# Antibody mutations against addiction module toxin RelE

The target is addiction module toxin RelE from the Parcubacteria group.

Target sequence: MSIKNFEIRFFDEALDFIYQLSEADKAKILAHIKTMETDFDTVYTKLLKSPIRELVVKKYRLLFFIKKNTIYFVRGFIKKSQKTPIQEIHKAEDIYKMMQ

Starting Fv, with heavy chain (HC) and light chain (LC) each numbered sequentially: VH: QVQLQQPGADLVRPGVSVKLSCKASGYTQTDSTMNWVKQRPGQGLEWIGMINSEDDSTRLSQKFKDKATLTVDKSSSTAYMQLSSPTSEDSAVYYCARFAPQGKSKYYWGQGTLVTVSA VL: DIVLTQSPASLTVSLGQRATISCRASKSLSLFGYDFLEWYQQKPGQPPKLLIYRGSKLASGIPARFSGSGSRTDFTLTINPVEADDVATYYCQQGFSDPYTFGGGTKLEIK

Every structure here, and every verdict on whether binding rises, falls or holds, comes from computation rather than measurement.

## CDR-L1 and the heavy-chain loops

Step 1. Is HC A100K + LC Y34F deleterious to binding of the target?

Prediction: Yes, severely so. In the starting design, HC A100 in CDR-H3 grazes target D16, while LC Y34 in CDR-L1 lies against target R9, F10 and L15 and hydrogen-bonds to the F10 backbone. The variant yields no reliable bound model. The long lysine or the missing hydroxyl could be responsible, and the starting design remains the running best.

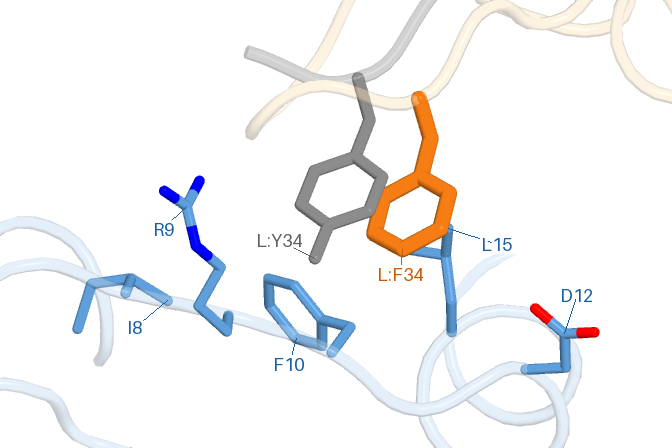
LC Y34F near target R9, F10 and L15, with the old side chain gray, the new one orange and target residues blue. Throughout, dashed lines are the polar contacts of just the one model drawn; the discussion ignores those that don't recur across predictions.

Step 2. Might the LC F32L variant be expected to bind the target more poorly?

Prediction: Yes, poorer binding is expected. The CDR-L1 phenylalanine spans target I8, F10, I33, K34 and E37, bridging strand and helix. Leucine reaches only target L30 and K34, and the binder shifts, losing the salt bridge from HC E54 to target K80 and gaining one from LC K27 to target E23. This broad patch probably needs a ring to cover it.

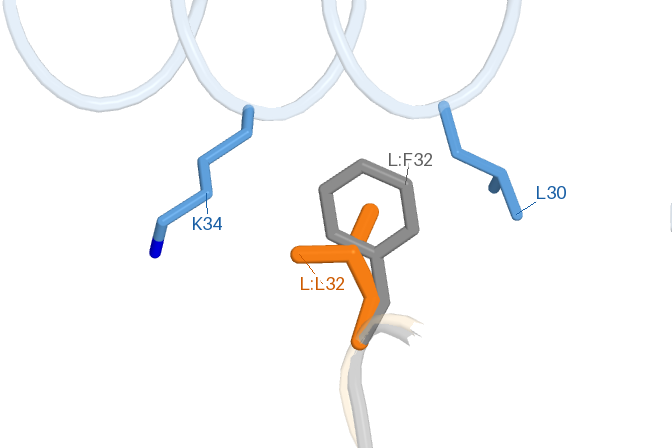
LC F32L near target L30 and K34, with the old binder overlaid on the new pose.

Step 3. Does HC T33F confer improved recognition of the target?

Prediction: Yes, recognition improves. The CDR-H1 threonine touches and hydrogen-bonds to target Q20. Phenylalanine gives up that bond but contacts both Q20 and L21, and the added nonpolar contact plausibly outweighs the loss. HC R59 also no longer sits near the similarly charged target K26. HC T33F joins the running best.

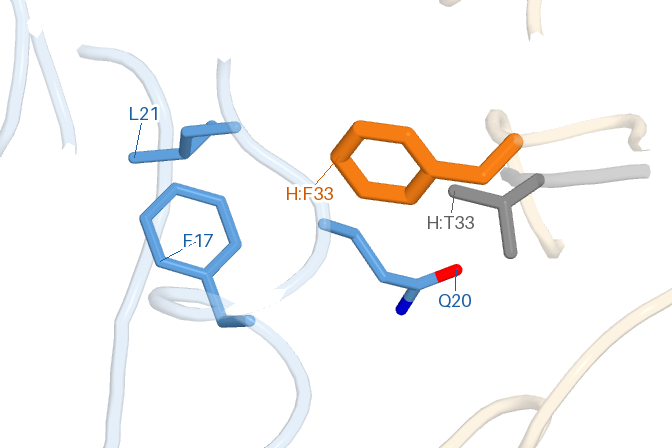
HC T33F beside target F17, Q20 and L21.

Step 4. Is HC A100L + LC F36Y deleterious to binding of the target?

Prediction: Yes, strongly deleterious. HC A100 rests against target D16, and LC F36 in CDR-L1 against target L15 and Y19. With both changed, no dependable pose emerges. This step and step 1 both enlarge HC A100, which suggests little room there, but neither tests that change alone.

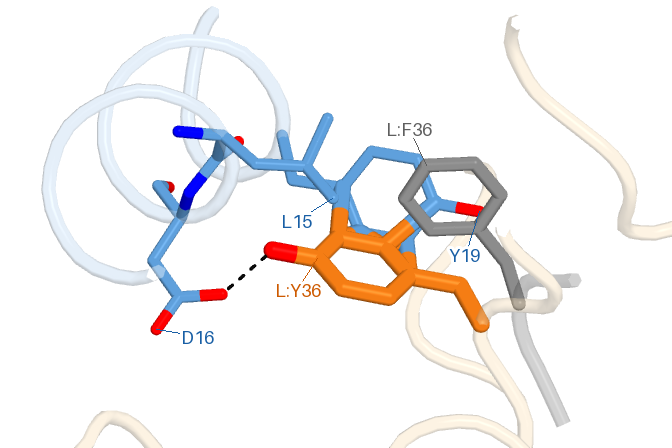
LC F36Y near target L15, D16 and Y19.

## The light-chain loops and CDR-H2

Step 5. Might the LC F96L variant be expected to bind the target more poorly?

Prediction: Yes, much poorer binding is expected. This CDR-L3 position keeps its backbone hydrogen bond to target K26, and neighboring LC S97 even gains a bond to target E23. The contacts do not explain the decline.

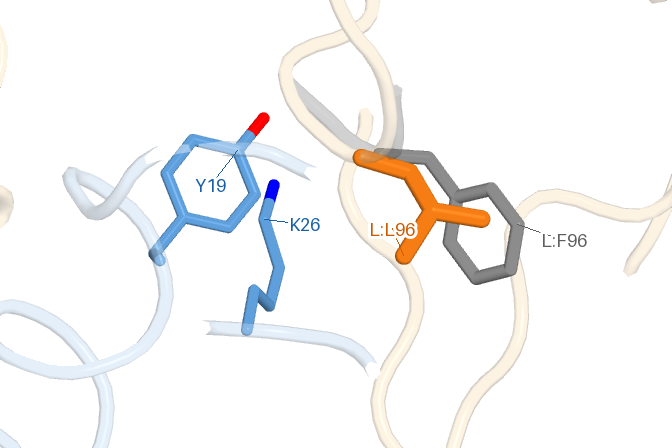
LC F96L near target Y19 and K26.

Step 6. Does LC Y34L confer improved recognition of the target?

Prediction: No, recognition worsens greatly. Leucine still touches target F10 and L15 but cannot make the tyrosine's hydrogen bond to the F10 backbone. Nonpolar contact alone appears insufficient beside this strand.

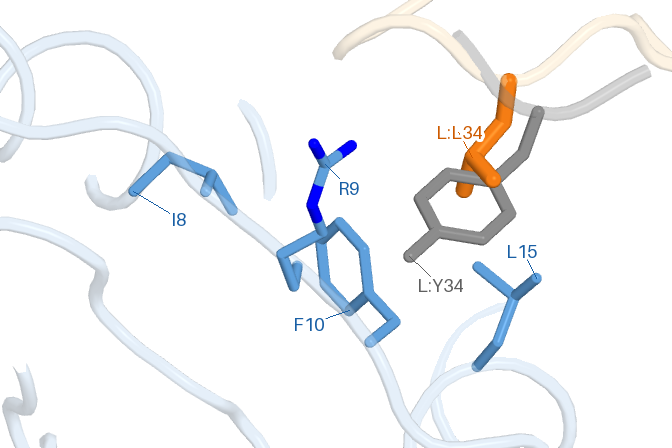
LC Y34L beside target I8, R9, F10 and L15.

Step 7. Is HC M50L deleterious to binding of the target?

Prediction: No, it is roughly neutral. Methionine and leucine at this CDR-H2 position both lean on target Q20. New contacts from HC D55 to target I78 and from LC F96 to target Y19 bring no clear benefit, and the running best keeps methionine.

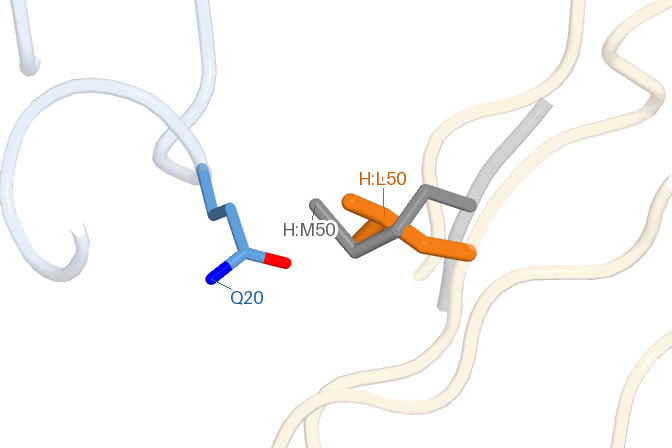
HC M50L beside target Q20.

Step 8. Might the LC R54I variant be expected to bind the target more poorly?

Prediction: Yes, it should bind far more poorly. The CDR-L2 arginine touches target D12 and L15 and forms a salt bridge with D12. Isoleucine leaves no credible bound model, probably because a short, uncharged side chain cannot complement this acidic stretch of helix.

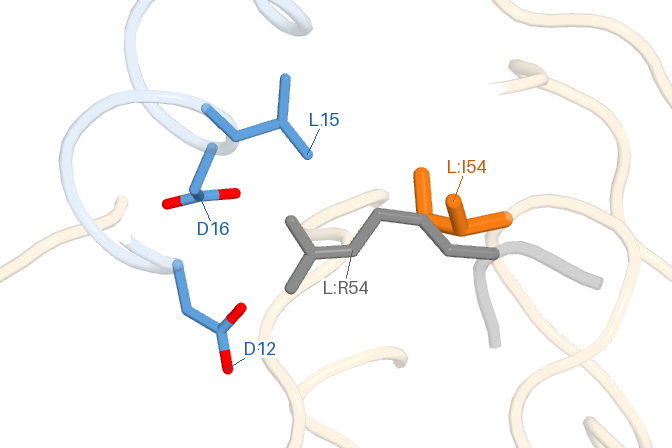
LC R54I near target D12, L15 and D16.

Step 9. Does LC L31I + LC F36L confer improved recognition of the target?

Prediction: Yes, recognition improves. In CDR-L1, position 31 trades contact with target L30 for Y19, while position 36 keeps target L15 and Y19 with a smaller side chain. LC F96 also comes to touch Y19, although HC R59 loses contact with target L21. A closer fit around Y19 may explain the gain, but neither mutation can be credited alone. Both enter the running best.

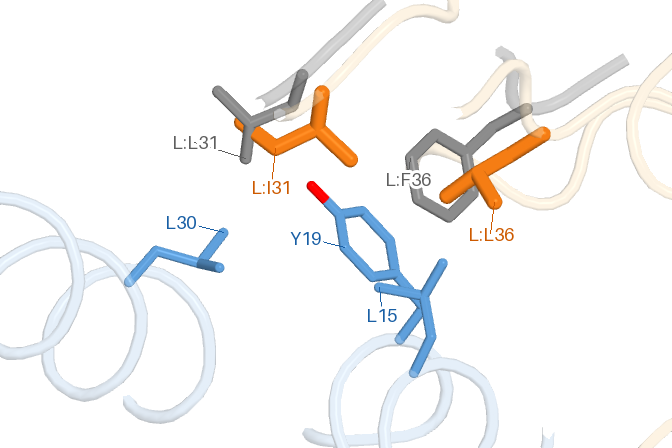
LC L31I + LC F36L around target L15, Y19 and L30.

Step 10. Is HC E54M deleterious to binding of the target?

Prediction: Yes, it is deleterious. The CDR-H2 glutamate touches target I78 in the running best, whereas methionine touches target K80. Losing a negative charge near that lysine may be the cost, although the salt bridge seen in the starting design is already absent before this mutation.

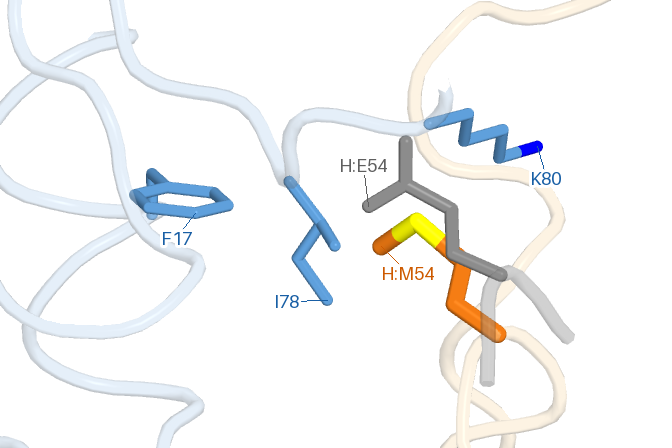
HC E54M near target F17, I78 and K80.

Step 11. Might the LC F32Y variant be expected to bind the target more poorly?

Prediction: No, it should bind better. Tyrosine keeps the ring's contacts with target I8, F10, I33 and E37, loses K34, and adds a hydrogen bond to E37. HC F33 also gains contact with target F17. Unlike leucine, tyrosine seems to cover the nonpolar patch while offering a hydroxyl to its acidic rim. LC F32Y joins the running best.

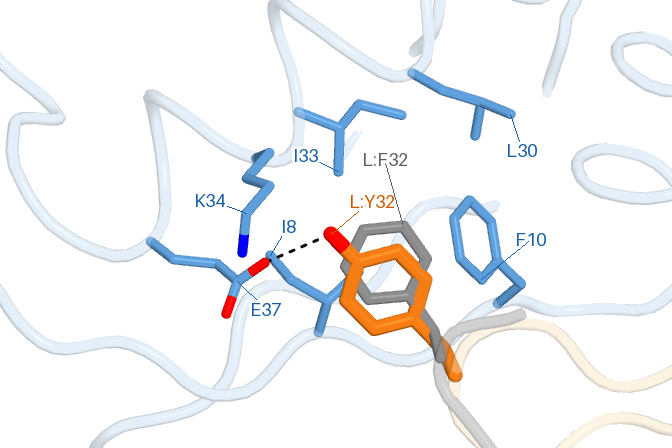
LC F32Y among target I8, F10, I33, K34 and E37.

Step 12. Does HC M50Q confer improved recognition of the target?

Prediction: No, recognition is essentially unaffected. Glutamine replaces methionine's packing against target Q20 with a hydrogen bond. Together with the leucine result, this suggests that the site accepts polar and nonpolar side chains of similar size. Methionine stays.

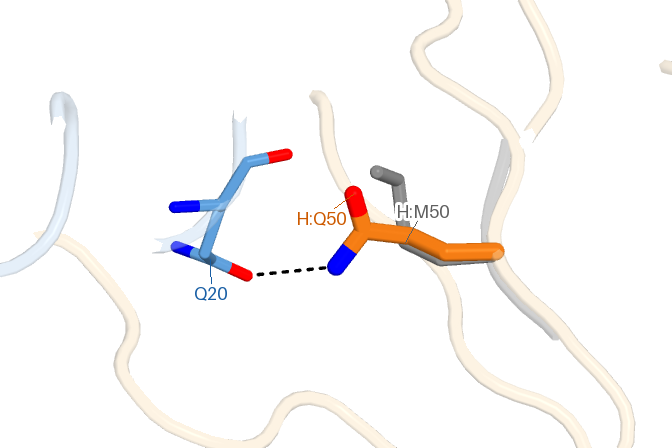
HC M50Q beside target Q20.

## CDR-L1, CDR-H1 and the CDR3 loops

Step 13. Is LC Y34L deleterious to binding of the target in the present running best?

Prediction: Yes, although less severely than in step 6. Leucine retains target F10 and L15 but loses the contact with R9 and the hydrogen bond to the F10 backbone. That bond disappears in both backgrounds, which supports its importance.

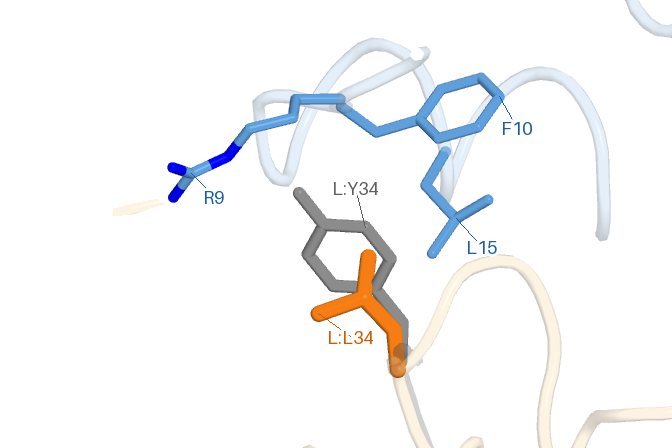
LC Y34L beside target R9, F10 and L15.

Step 14. Might the LC S97W variant be expected to bind the target more poorly?

Prediction: Yes, binding should be far poorer. The CDR-L3 serine only brushes target E23 and K26, while tryptophan presses against E23. LC E38 gains a hydrogen bond to target Y19 and LC F96 reaches target I18, but contacts with target F17, I78 and Y19 are lost by HC F33, HC D55 and LC I31, respectively. HC R59 also approaches the positive charge of target K26. The bulky ring seems to unsettle the wider interface.

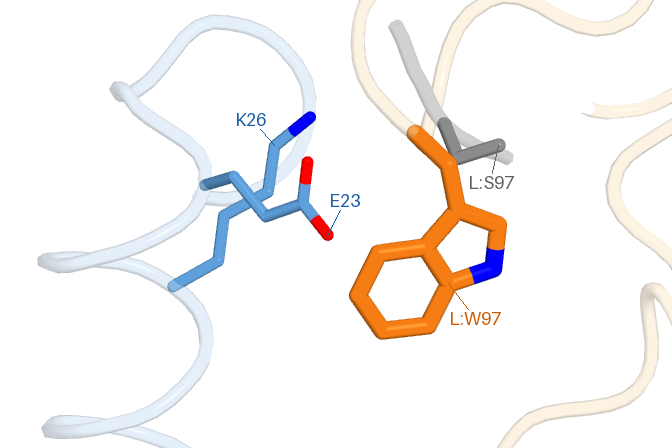
LC S97W near target E23 and K26.

Step 15. Does HC G103S confer improved recognition of the target?

Prediction: No, recognition is about the same. Both glycine and serine at this CDR-H3 position make only glancing contact with target E13, so the added hydroxyl probably has little to engage. Glycine stays.

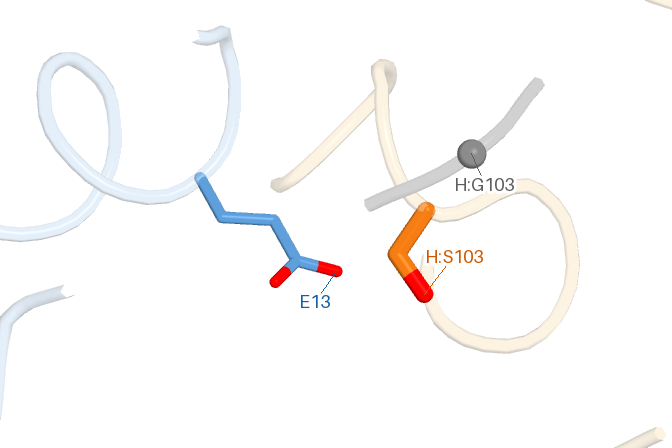
HC G103S near target E13.

Step 16. Is LC L36K deleterious to binding of the target?

Prediction: Yes, binding suffers. Lysine keeps target Y19 and forms a salt bridge with target D16, but gives up leucine's contact with target L15. HC D55 also loses target I78. The new charge pair apparently fails to repay the lost nonpolar packing.

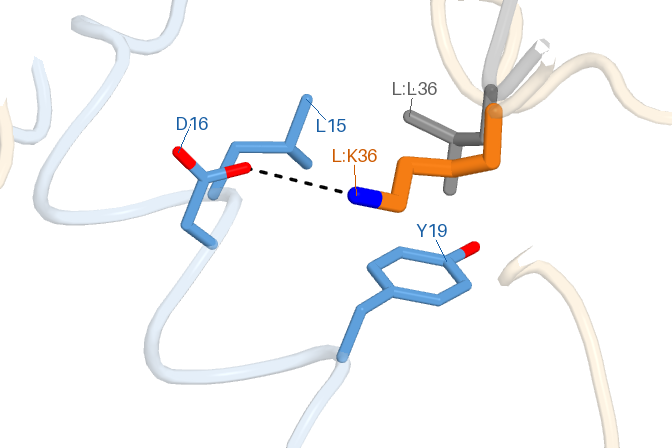
LC L36K near target L15, D16 and Y19.

Step 17. Might the HC F33I + LC L36W variant be expected to bind the target more poorly?

Prediction: Yes, much weaker binding is expected. At HC 33, isoleucine keeps target Q20 but loses F17 and L21. At LC 36, tryptophan touches target L15 and Y19, as leucine does. HC Q102 gains a backbone hydrogen bond to target D16, while HC E54 loses target K80 and LC Y34 loses target R9. Reduced coverage, crowding or both could be responsible.

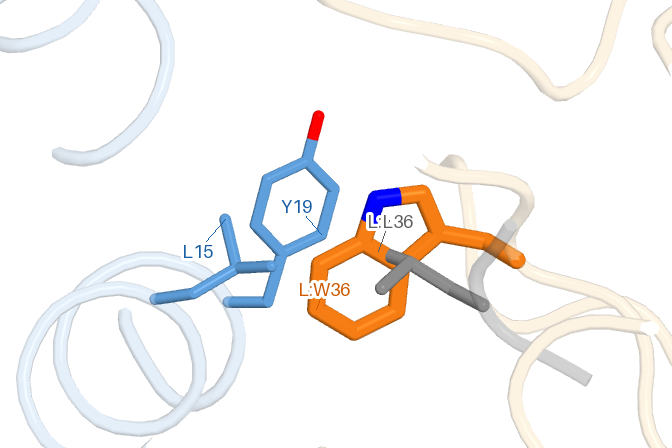
LC L36W beside target L15 and Y19.

## The whole interface

The overall best design comes from step 11. It carries HC T33F + LC L31I + LC F32Y + LC F36L, has a confidently modelled interface, and is predicted to bind far better than the starting design.

Its sequence: VH: QVQLQQPGADLVRPGVSVKLSCKASGYTQTDSFMNWVKQRPGQGLEWIGMINSEDDSTRLSQKFKDKATLTVDKSSSTAYMQLSSPTSEDSAVYYCARFAPQGKSKYYWGQGTLVTVSA VL: DIVLTQSPASLTVSLGQRATISCRASKSLSIYGYDLLEWYQQKPGQPPKLLIYRGSKLASGIPARFSGSGSRTDFTLTINPVEADDVATYYCQQGFSDPYTFGGGTKLEIK

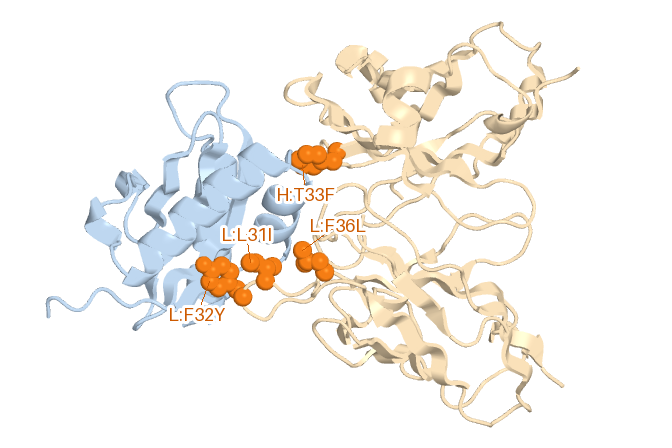
The final complex, with the target pale blue, the binder pale orange and side chains that differ from the start as orange spheres.

The predictions favor aromatic side chains at three key contacts. Tyrosine at LC 32 covers target I8, F10 and I33 and bonds to E37, tyrosine at LC 34 bonds to the target F10 backbone, and phenylalanine at HC 33 covers target F17, Q20 and L21. Around target L15 and Y19, they favor the aliphatic pair LC I31 and LC L36, along with phenylalanine at LC 96.

They also favor complementary charges, with arginine at LC 54 facing target D12 and D16 and glutamate at HC 54 facing target K80. HC 50 tolerates leucine or glutamine, and HC 103 tolerates serine.

The changes to avoid, on these predictions, are leucine in place of the rings at LC 32, 34 or 96, lysine at LC 36, tryptophan at LC 97, and nonpolar replacements for LC R54 or HC E54. Larger residues at HC 100, larger rings at LC 36 and isoleucine at HC 33 also merit caution, though each appears only alongside another mutation.